Reshaping an antibody against a GRAM domain-containing protein

The target is a GRAM domain-containing protein from flowering plants (Mesangiospermae), possibly just one domain of it. Its site combines a surface of strands with neighbouring loops.

Target sequence: MLRWGGLLRYPRSYPEGGYDKIFQQTFECLPDEKLKKAYVCYLSTTHGPVMGVLYISTVKIAFGSDSPVKYVTEDNKTASSFYKVVLPFAHLRSVTPMTSQQNPSERYIQIVSVDNHEFWFMGFVNYDSALKNLQEAVRGA

Starting antibody Fv: VH: QVQLVQSGAEVKKPGASVKLSCKASGYTEYNGISNWVRQAPGQGLEWIGRIVFFPNHASYAQKFQGRATLTADESTSTAYMELSSLRSEDTAVYFCARGDTEDSSGIRDYWGQGTLVTVSS VL: DIQMTQSPSSLSASVGDRVTITCRASQSISSLLNWYQQKPGKAPKLLIYAASSLQSGVPSRFSGSGSGTDFTLTISSLQPEDFATYYCQQNYNFPLTFGQGTKVEIK

The two are predicted to dock like this:
């Protein structure tokens, strides 16, 4: 199984309601907010890559993991929750295509927030579409 | 709780190479970003480059492009810096610093103890 | 490359004094500036990030301010343990660059 920039096929049809329903159930959305695109990918974390879905709506980028991620709370207890990232368009500084220095066929997208947090996304099935729509989001911010 | 342990001091001749290591201990799956900074005797701090463990992507200051090579081993939480074609002006203490890419709740900033590299004929 | 210029290069002050160190960037870096403290023979220690945010475990007598090109580190009441060299560092663009340092000596 490819760990990083490996190609993942969606293994089944989307549930009824599809990504739009999942997006609305996972994130706080404005009343008139609409989902535009959804992309299966991996997000780099300090504990390794995490598979999930990157959403582009009319107002934000959001990522939600497919499975809960274990973490240690401030009081040293183990907890588990879905990994989430929320980046309103106004908080985007840059979206940059990157190529693996070790394997040029592996492609990444680096997203940097205005407060300089970095998010590295990889393993896109539809890389070109994802890049185009993400770059349009940062220009429209 | 995370401690960065760097490899021991090195003495090298001009033209040689050196490879330094920086291992995170006490938390074996901490990866994130590793920066490398050097300090010549009596001088200030100079950034060499950084590596992002996932996806193992390195960036370098232009001064070191072509001479420095940063690598990372996620399984051991160890970052490496190799510097080639050493000169006397490369004599410095080399620090590694480790932080996170995605943690917006605060800044983690861990530093190793530094490794002295002495280049002399 | 973004040049970072600290002022002064060194200073002497007494315990209890208010100390101010300035840092100027050659171009706007927004608020993406860190302040480090370094004692002889030790690694740098992060004091302030994002221009004004106090790092966990750092005494509240340390504060930072500024945005754009002009930044200030303030020590409101200098303590004996604050004898060190202080560096600003921009985190806006590569290469990351440091100021030349400010050595603070206790009288």
């Amino acid at each position: 199984m490819l760990r990083w920039g490996g190609l993942l096929r969606y293994p089944r049809s989307y549930p009824e309601g599809g990504y739009d329903k999942i997006f609305q159930q996972t994130f706080e959305c404005l009343p008139d907010e609409k989902l535009k695109k959804a992309y299966v990918c991996y997000l780099s974390t300090t504990h390794g890559p995490v598979m999930g879905v990157l959403y582009i709506s009319t107002v934000k980028i959001a990522f939600g993991s497919d499975s809960p991620v274990k973490y240690v709370t401030e009081d040293n207890k183990t907890a588990s929750s879905f990994y989430k990232v929320v980046l309103p368009f106004a908080h985007l500084r840059s979206v940059t295509p990157m190529t693996s220095q070790q394997n040029p066929s592996e492609r990444y997208i680096q997203i940097v927030s205005v407060d300089n947090h970095e998010f590295w996304f990889m393993g896109f099935v539809n890389y070109d579409s994802a890049l185009k729509n993400l770059q349009e989001a940062v220009r429209g911010a | 709780q995370v401690q960065l342990v760097q490899s021991g001091a090195e003495v090298k001749k001009p033209g040689a190479s050196v490879k330094l290591s920086c291992k995170a201990s006490g938390y074996t799956e901490y990866n994130g970003i590793s920066n490398w900074v050097r300090q010549a005797p009596g001088q200030g701090l100079e950034w060499i480059g950084r590596i992002v463990f996932f996806p193992n992507h390195a960036s370098y200051a232009q001064k070191f492009q072509g001479r420095a090579t940063l690598t990372a081993d996620e399984s051991t939480s160890t970052a490496y810096m190799e510097l080639s074609s050493l000169r006397s002006e490369d004599t410095a203490v080399y620090f590694c610093a480790r932080g996170d890419t995605e943690d917006s709740s605060g800044i983690r900033d861990y530093w190793g103890q530094g490794t002295l590299v002495t280049v002399s004929s | 490359d973004i040049q970072m210029t600290q002022s002064p290069s060194s200073l002497s002050a007494s315990v209890g004094d208010r100390v101010t160190i300035t840092c100027r960037a050659s171009q706007s870096i927004s608020s993406l500036l860190n302040w480090y403290q370094q004692k002889p023979g030790k690694a740098p220690k992060l004091l302030i990030y994002a221009a004004s945010s106090l790092q966990s475990g750092v005494p509240s007598r340390f504060s930072g301010s500024g945005s754009g090109t002009d930044f200030t580190l303030t020590i409101s009441s200098l303590q004996p343990e604050d004898f060190a060299t202080y560096y600003c560092q921009q985190n806006y663009n590569f290469p990351l660059t440091f100021g030349q340092g400010t050595k603070v000596e206790i009288k």

Binder residues are labelled HC (heavy chain) or LC (light chain); unlabelled residues belong to the target. Numbering runs sequentially along each chain, without an antibody numbering scheme. All structures and outcomes here come from computation, not experiment. Each step modifies the working design, the best so far, and is compared with it.

1. Q: Does HC Arg50Tyr/HC Phe54Tyr/LC Leu32Thr weaken or strengthen binding? A: It greatly weakens predicted binding, and no reliable pose emerges. In CDR-H2, HC Arg50 forms a salt bridge with Glu118, which neutral tyrosine cannot reproduce. HC Phe54 rests against Trp4, Gly48 and Pro49, and LC Leu32 against Asp115 and Asn116, so other contacts are also at stake.

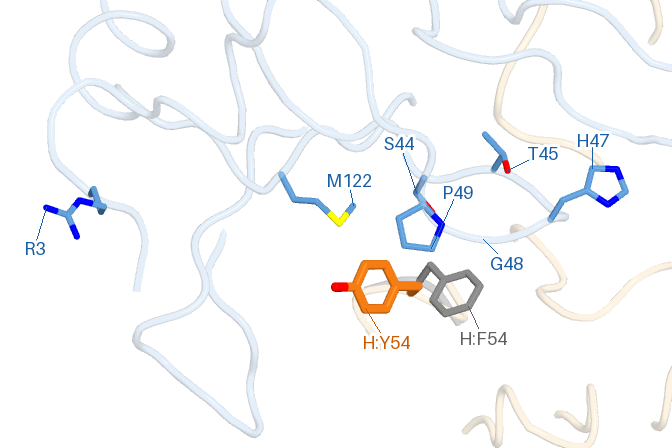
HC Phe54Tyr near Ser44, Gly48 and Pro49, with the old side chain gray, the new one orange and target residues blue. In every panel, a dashed line is a polar contact in that particular model; some don't hold up in repeat predictions, and the text doesn't count them.

2. Q: What happens to binding with HC Tyr30Val/HC Arg50Pro/HC Asp103Phe? A: It probably deteriorates sharply; the model cannot place the antibody with confidence. HC Tyr30 and HC Asp103 only graze the target, making the removal of the charge that pairs with Glu118 the likelier cause.

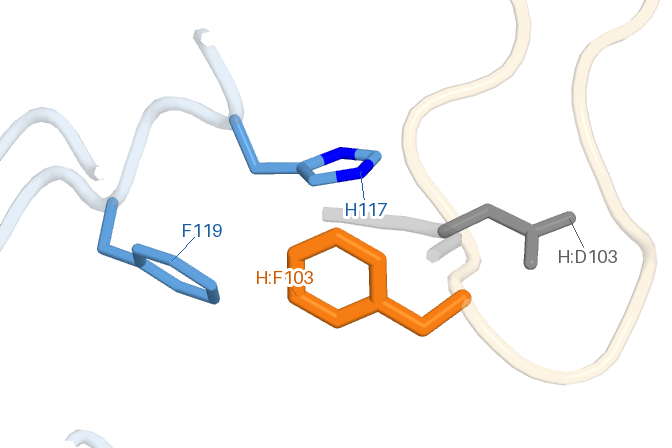
HC Asp103Phe, overlaid on the earlier pose, beside His117 and Phe119.

3. Q: Does HC Pro55Leu/HC His57Gln/LC Asn91Thr strengthen the antibody's hold? A: No, predicted binding gets much weaker, with no dependable pose. HC Pro55 and HC His57 both lean on Trp120, and swapping their rings for flexible chains may disturb that fit. LC Asn91, whose backbone bonds to Asn116, changes too.

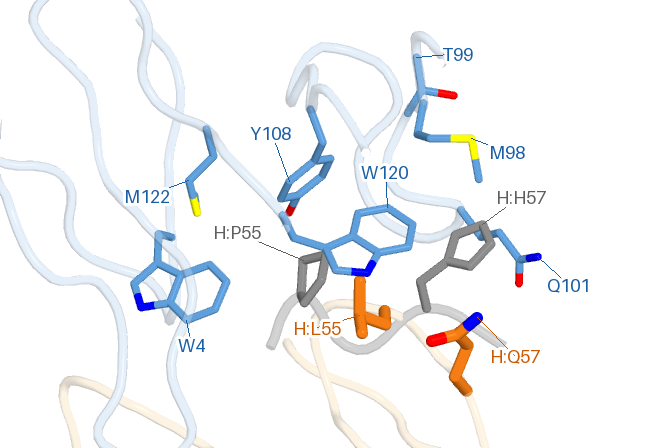
HC Pro55Leu/HC His57Gln near Gln101, Tyr108 and Trp120.

4. Q: Is HC Phe54Asp/HC Pro55Ile/LC Asn91Tyr an upgrade on the working design? A: No, it is a large predicted downgrade. HC Asp54 hydrogen-bonds to Ser44 but loses the old ring's contact with Trp4. HC Ile55 reaches Met122 and LC Tyr91 lies against Asn116, while hydrogen bonds to Thr46 and Gln102 vanish elsewhere. A carboxylate plausibly suits this largely nonpolar patch poorly.

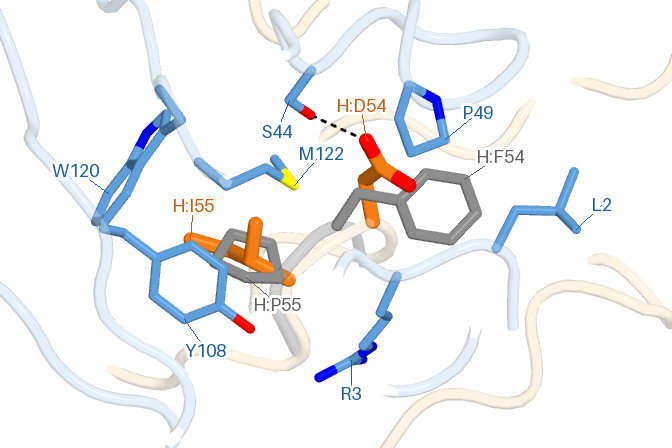
HC Phe54Asp/HC Pro55Ile near Ser44, Pro49, Tyr108 and Trp120.

5. Q: Does HC Glu29Asp/HC Asp103Tyr/HC Ser105Asp weaken or strengthen binding? A: It strengthens predicted binding, and all three replacements carry forward. In CDR-H3, HC Tyr103 settles against His117, which aspartate merely brushed. In CDR-H1, HC Asp29 contacts Thr46, and HC Tyr30 takes over the backbone bond to Thr46 from HC Asn31. HC Asp105 has no lasting contact. Closer packing may explain the gain, though no replacement is tested alone.

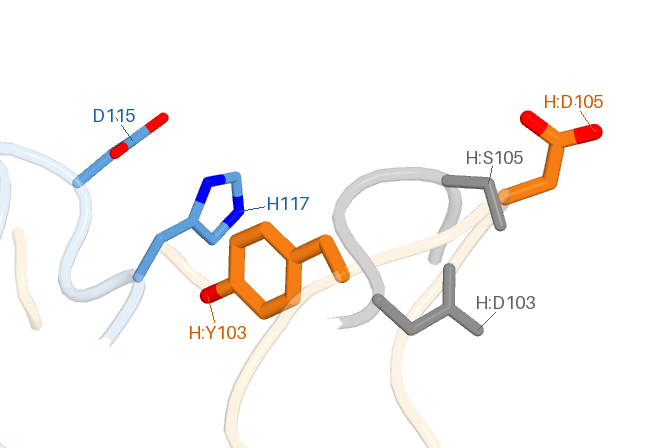
HC Asp103Tyr/HC Ser105Asp near Asp115 and His117, with the old binder overlaid on the new pose.

6. Q: What happens to binding with HC Asp29Tyr/HC Pro55Ala/HC Glu102Arg? A: It probably improves, and this becomes the working design. HC Tyr29 keeps the Thr46 contact, and HC Arg102 joins it there, whereas the glutamate had become peripheral. Little HC Ala55 still meets Tyr108 and Trp120. HC Phe54 gives up Trp4 and its Ser44 hydrogen bond but gains Tyr108. Alanine may let the loop reseat, although credit belongs to the set.

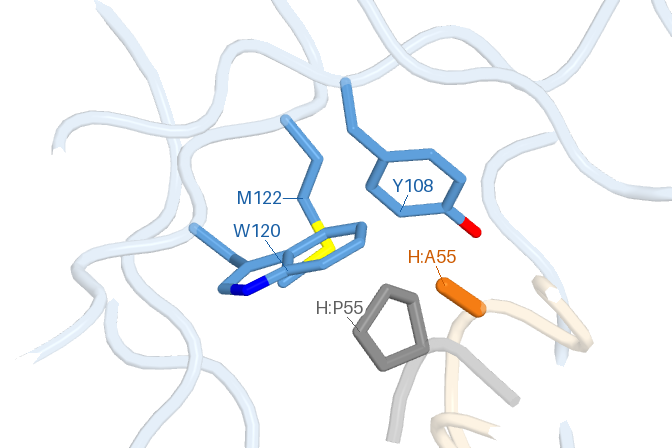
HC Pro55Ala beside Tyr108, Trp120 and Met122.

7. Q: Does HC Tyr27Ile/HC Asn31Asp/HC Ile51Ser strengthen the antibody's hold? A: No, modelled binding gets far weaker and the pose moves. None of the new residues keeps a steady contact. HC Asn31 had nestled against Thr45 and Thr46, and its neighbours HC Tyr29 and HC Tyr30 also lose their Thr46 contacts. These neutral threonines may accept an amide more readily than a charge.

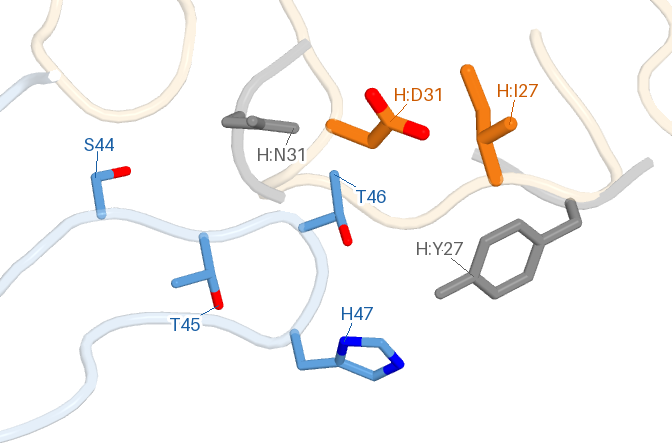
HC Asn31Asp/HC Tyr27Ile near Thr45, Thr46 and His47.

8. Q: Is HC Phe54Trp/LC Leu32Glu/LC Tyr92His an upgrade? A: No, the prediction is a steep downgrade, without a credible pose. HC Phe54 now sits among Ser44, Tyr108, Trp120 and Met122, where tryptophan may fit differently. The light chain also gives up the leucine against Asn116 and the tyrosine against Arg93.

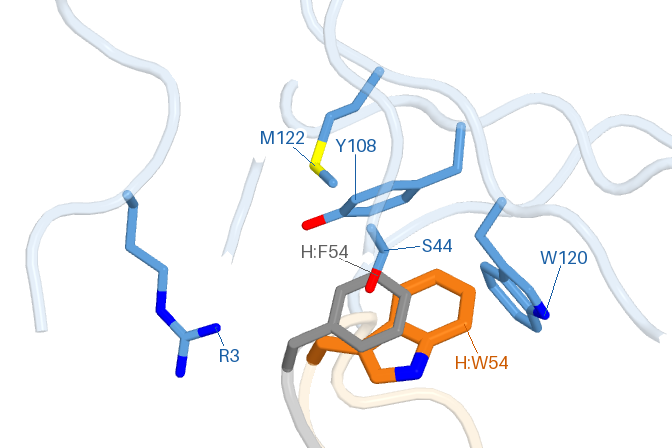
HC Phe54Trp, overlaid on the earlier pose, near Tyr108, Trp120 and Met122.

9. Q: Does HC Tyr30Glu/HC Thr101Phe/HC Ser104Thr weaken or strengthen binding? A: It severely weakens predicted binding and shifts the pose. HC Glu30 only skims Thr46, whereas tyrosine covered Ser44, Gly48 and Pro49. HC Thr101 and HC Ser104 had paired backbone to backbone with Glu118 and Asn116, respectively; their successors lose those bonds. Both loops appear to lose their footing.

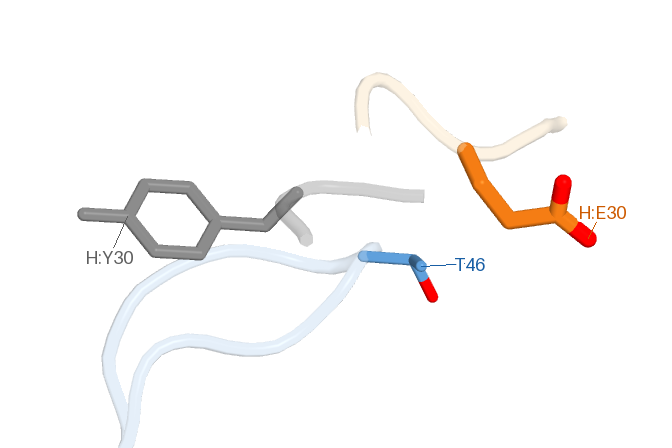
HC Tyr30Glu near Thr46, with the old binder overlaid on the new pose.

10. Q: What happens to binding with HC Phe54Leu/HC Arg102Phe/LC Asn93Asp? A: It probably deteriorates badly, and the placement is uncertain. The replacements remove the ring beside Tyr108 and Trp120, the arginine against Thr46 and the amide bonded to Arg93. Aspartate could in principle pair with Arg93, but any benefit is invisible here.

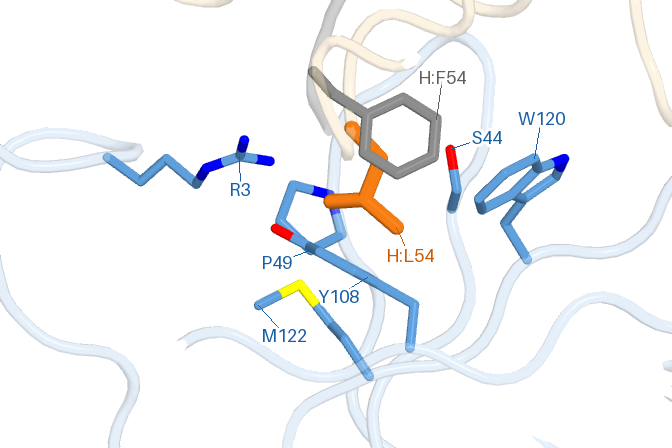
HC Phe54Leu near Ser44, Tyr108, Trp120 and Met122.

11. Q: Does HC Asn56Gly/HC Ala58Thr/HC Arg102Asp strengthen the antibody's hold? A: No, predicted binding gets weaker. HC Asn56 engaged Gln101 through both backbone and side chain and touched Gln102; glycine keeps only a backbone bond. HC Thr58 adds a hydrogen bond to Gln101, but HC Asp102 leaves Thr46. The new bond apparently cannot offset the losses.

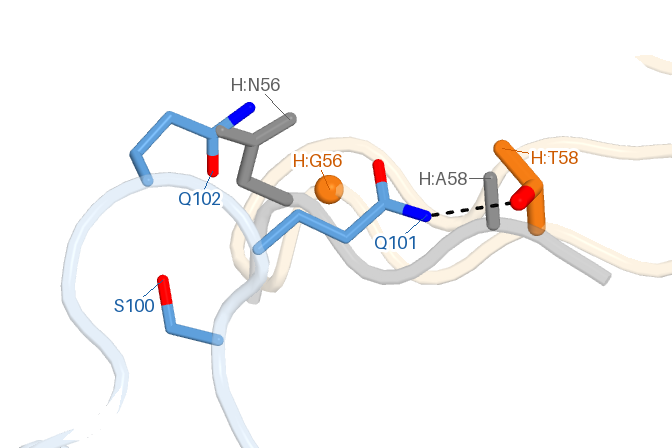
HC Asn56Gly/HC Ala58Thr beside Ser100, Gln101 and Gln102.

12. Q: Is HC Arg50Ala/HC Ala55Lys/LC Tyr92Thr an upgrade? A: No, it is a major computed downgrade with no trustworthy pose. Alanine cannot bridge to Glu118, lysine brings length and charge to the spot beside Tyr108 and Trp120, and threonine offers Arg93 no ring. Any of these could contribute.

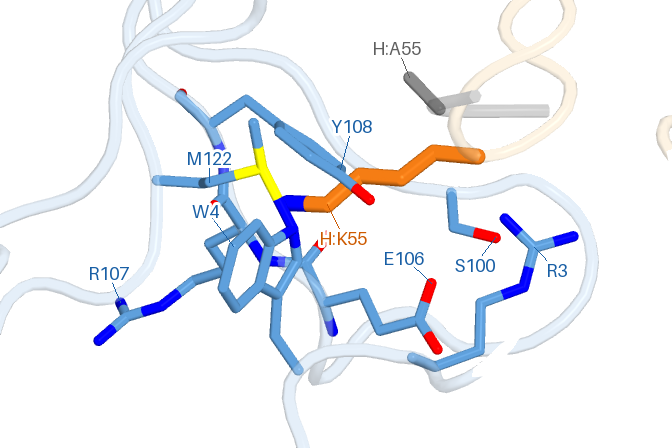
HC Ala55Lys, overlaid on the earlier pose, near Arg3, Tyr108 and Met122.

13. Q: Does HC Phe54Leu/HC Tyr103Phe/LC Asn91Gly weaken or strengthen binding? A: It weakens predicted binding greatly. HC Leu54 retains Tyr108 and Trp120 but no longer touches Ser44 or Met122, and nearby hydrogen bonds to Gln101 disappear. HC Phe103 meets His117, while LC Gly91 preserves the backbone bond to Asn116. The losses cluster around CDR-H2, suggesting leucine stands in poorly for the ring.

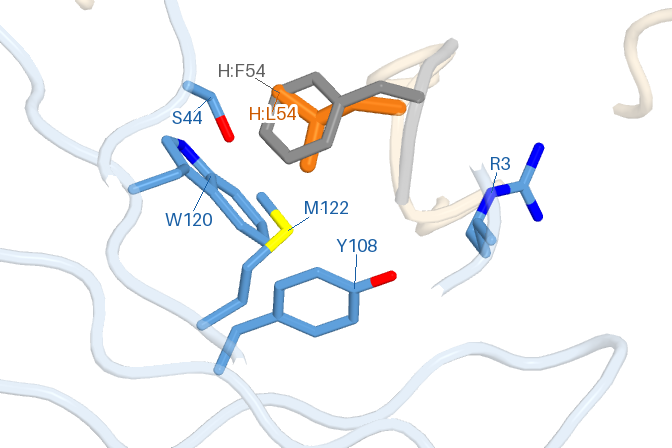
HC Phe54Leu among Arg3, Ser44, Tyr108, Trp120 and Met122.

14. Q: What happens to binding with HC Ser104Leu/LC Leu32Tyr/LC Asn91Gln? A: It probably deteriorates substantially. LC Tyr32 extends its reach to Arg93, Val114 and Asp115, and LC Gln91 keeps the bond to Asn116. However, HC Leu104 loses serine's hydrogen bonds to the Asn116 backbone and its contact with Glu118. That close polar fit may matter more than added surface.

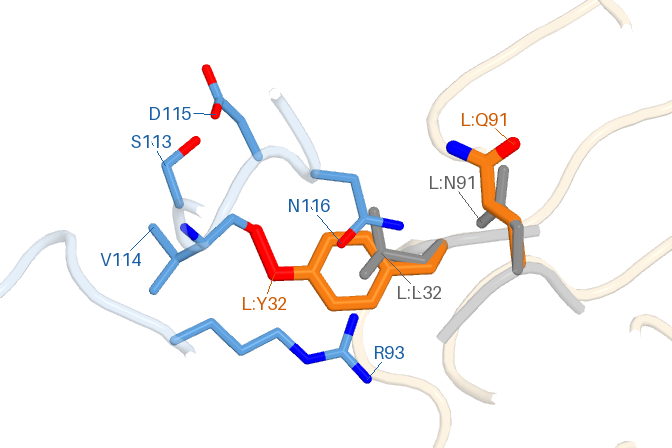
LC Leu32Tyr/LC Asn91Gln near Arg93, Val114, Asp115 and Asn116.

15. Q: Does HC Arg50Ser/HC Phe54Leu/LC Leu32Ile strengthen the antibody's hold? A: No, expected binding is far weaker and the pose unresolved. Serine cannot supply a salt bridge to Glu118, the ring beside Trp120 is gone again, and isoleucine changes the shape facing Asn116.

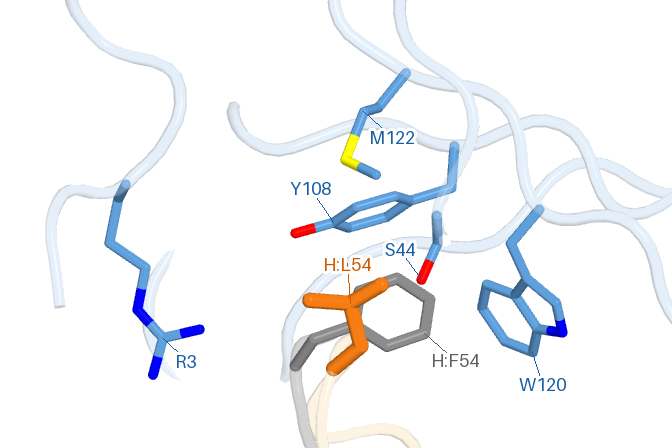
HC Phe54Leu, overlaid on the earlier pose, near Tyr108, Trp120 and Met122.

16. Q: Is HC Tyr30Trp/HC Ala55Leu/HC Ser104Arg an upgrade? A: No, it is a large predicted downgrade despite new contacts. HC Trp30 reaches Met1, Trp4 and Met122, and HC Leu55 reaches Ser100. HC Arg104 forms a salt bridge with Glu118 but approaches the similarly charged Arg93. Meanwhile HC Val52 leaves Trp120 and HC Asn56 loses its Gln101 bonds. Repulsion and crowding are plausible causes.

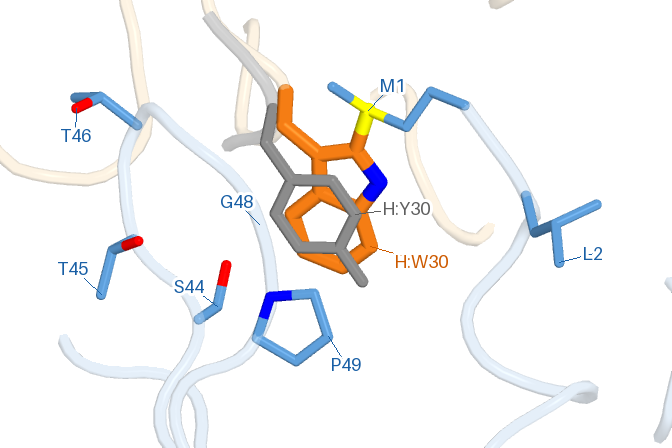
HC Tyr30Trp near Met1, Ser44, Thr46, Gly48 and Pro49.

17. Q: Does HC Tyr30Thr/HC Asn56Ser/HC Arg102Leu weaken or strengthen binding? A: It weakens modelled binding heavily, and the antibody shifts. HC Thr30 hydrogen-bonds to Thr46 but leaves Ser44, Gly48 and Pro49. HC Ser56 holds Gln102 but not Gln101, and HC Leu102 trades Thr46 for Thr45, Tyr83 and Phe119. These contacts seemingly cannot replace the old ones.

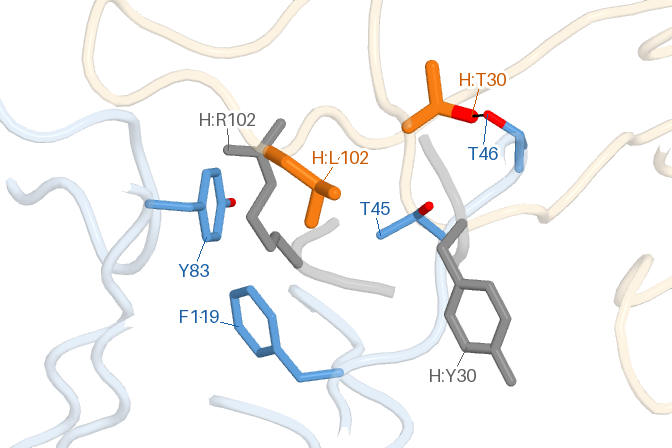
HC Tyr30Thr/HC Arg102Leu near Thr45, Thr46, Tyr83 and Phe119, with the old binder overlaid on the new pose.

The best design overall comes from step 6 and carries HC Glu29Tyr/HC Pro55Ala/HC Glu102Arg/HC Asp103Tyr/HC Ser105Asp. It is predicted to bind far better than the start, with a confidently modelled interface.

Final sequence: VH: QVQLVQSGAEVKKPGASVKLSCKASGYTYYNGISNWVRQAPGQGLEWIGRIVFFANHASYAQKFQGRATLTADESTSTAYMELSSLRSEDTAVYFCARGDTRYSDGIRDYWGQGTLVTVSS VL: DIQMTQSPSSLSASVGDRVTITCRASQSISSLLNWYQQKPGKAPKLLIYAASSLQSGVPSRFSGSGSGTDFTLTISSLQPEDFATYYCQQNYNFPLTFGQGTKVEIK

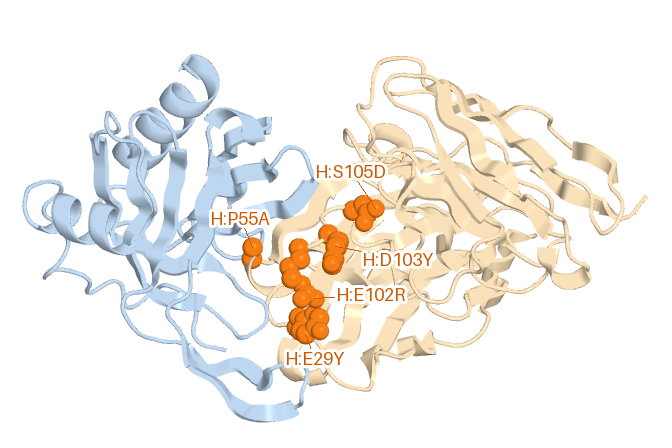
The final complex, with the target pale blue, the binder pale orange and side chains differing from the start as orange spheres.

Because replacements always come in groups, preferences at single positions are inferences. The predictions favor arginine at HC 50 opposite Glu118; every variant lacking it has no reliable pose. Around Tyr108, Trp120 and Met122, they favor phenylalanine at HC 54 and small alanine at HC 55. The stretch from Ser44 to Pro49 suits tyrosines at HC 29 and 30, asparagine at HC 31 and arginine at HC 102.

Polar contacts complete the interface: HC Asn56 with Gln101, compact HC Thr101 and HC Ser104 along the Asn116–Glu118 strand, and LC Asn91 with Asn116. LC Leu32 supports that strand, while LC Tyr92 and LC Asn93 hold Arg93.

The predictions argue against bulk at HC 55 or 104, acidic residues at HC 30, 31, 54 or 102, and positive charge near Arg93. Above all, they disfavor gaining surface at the cost of the established hydrogen bonds to Thr46, Gln101 and Asn116.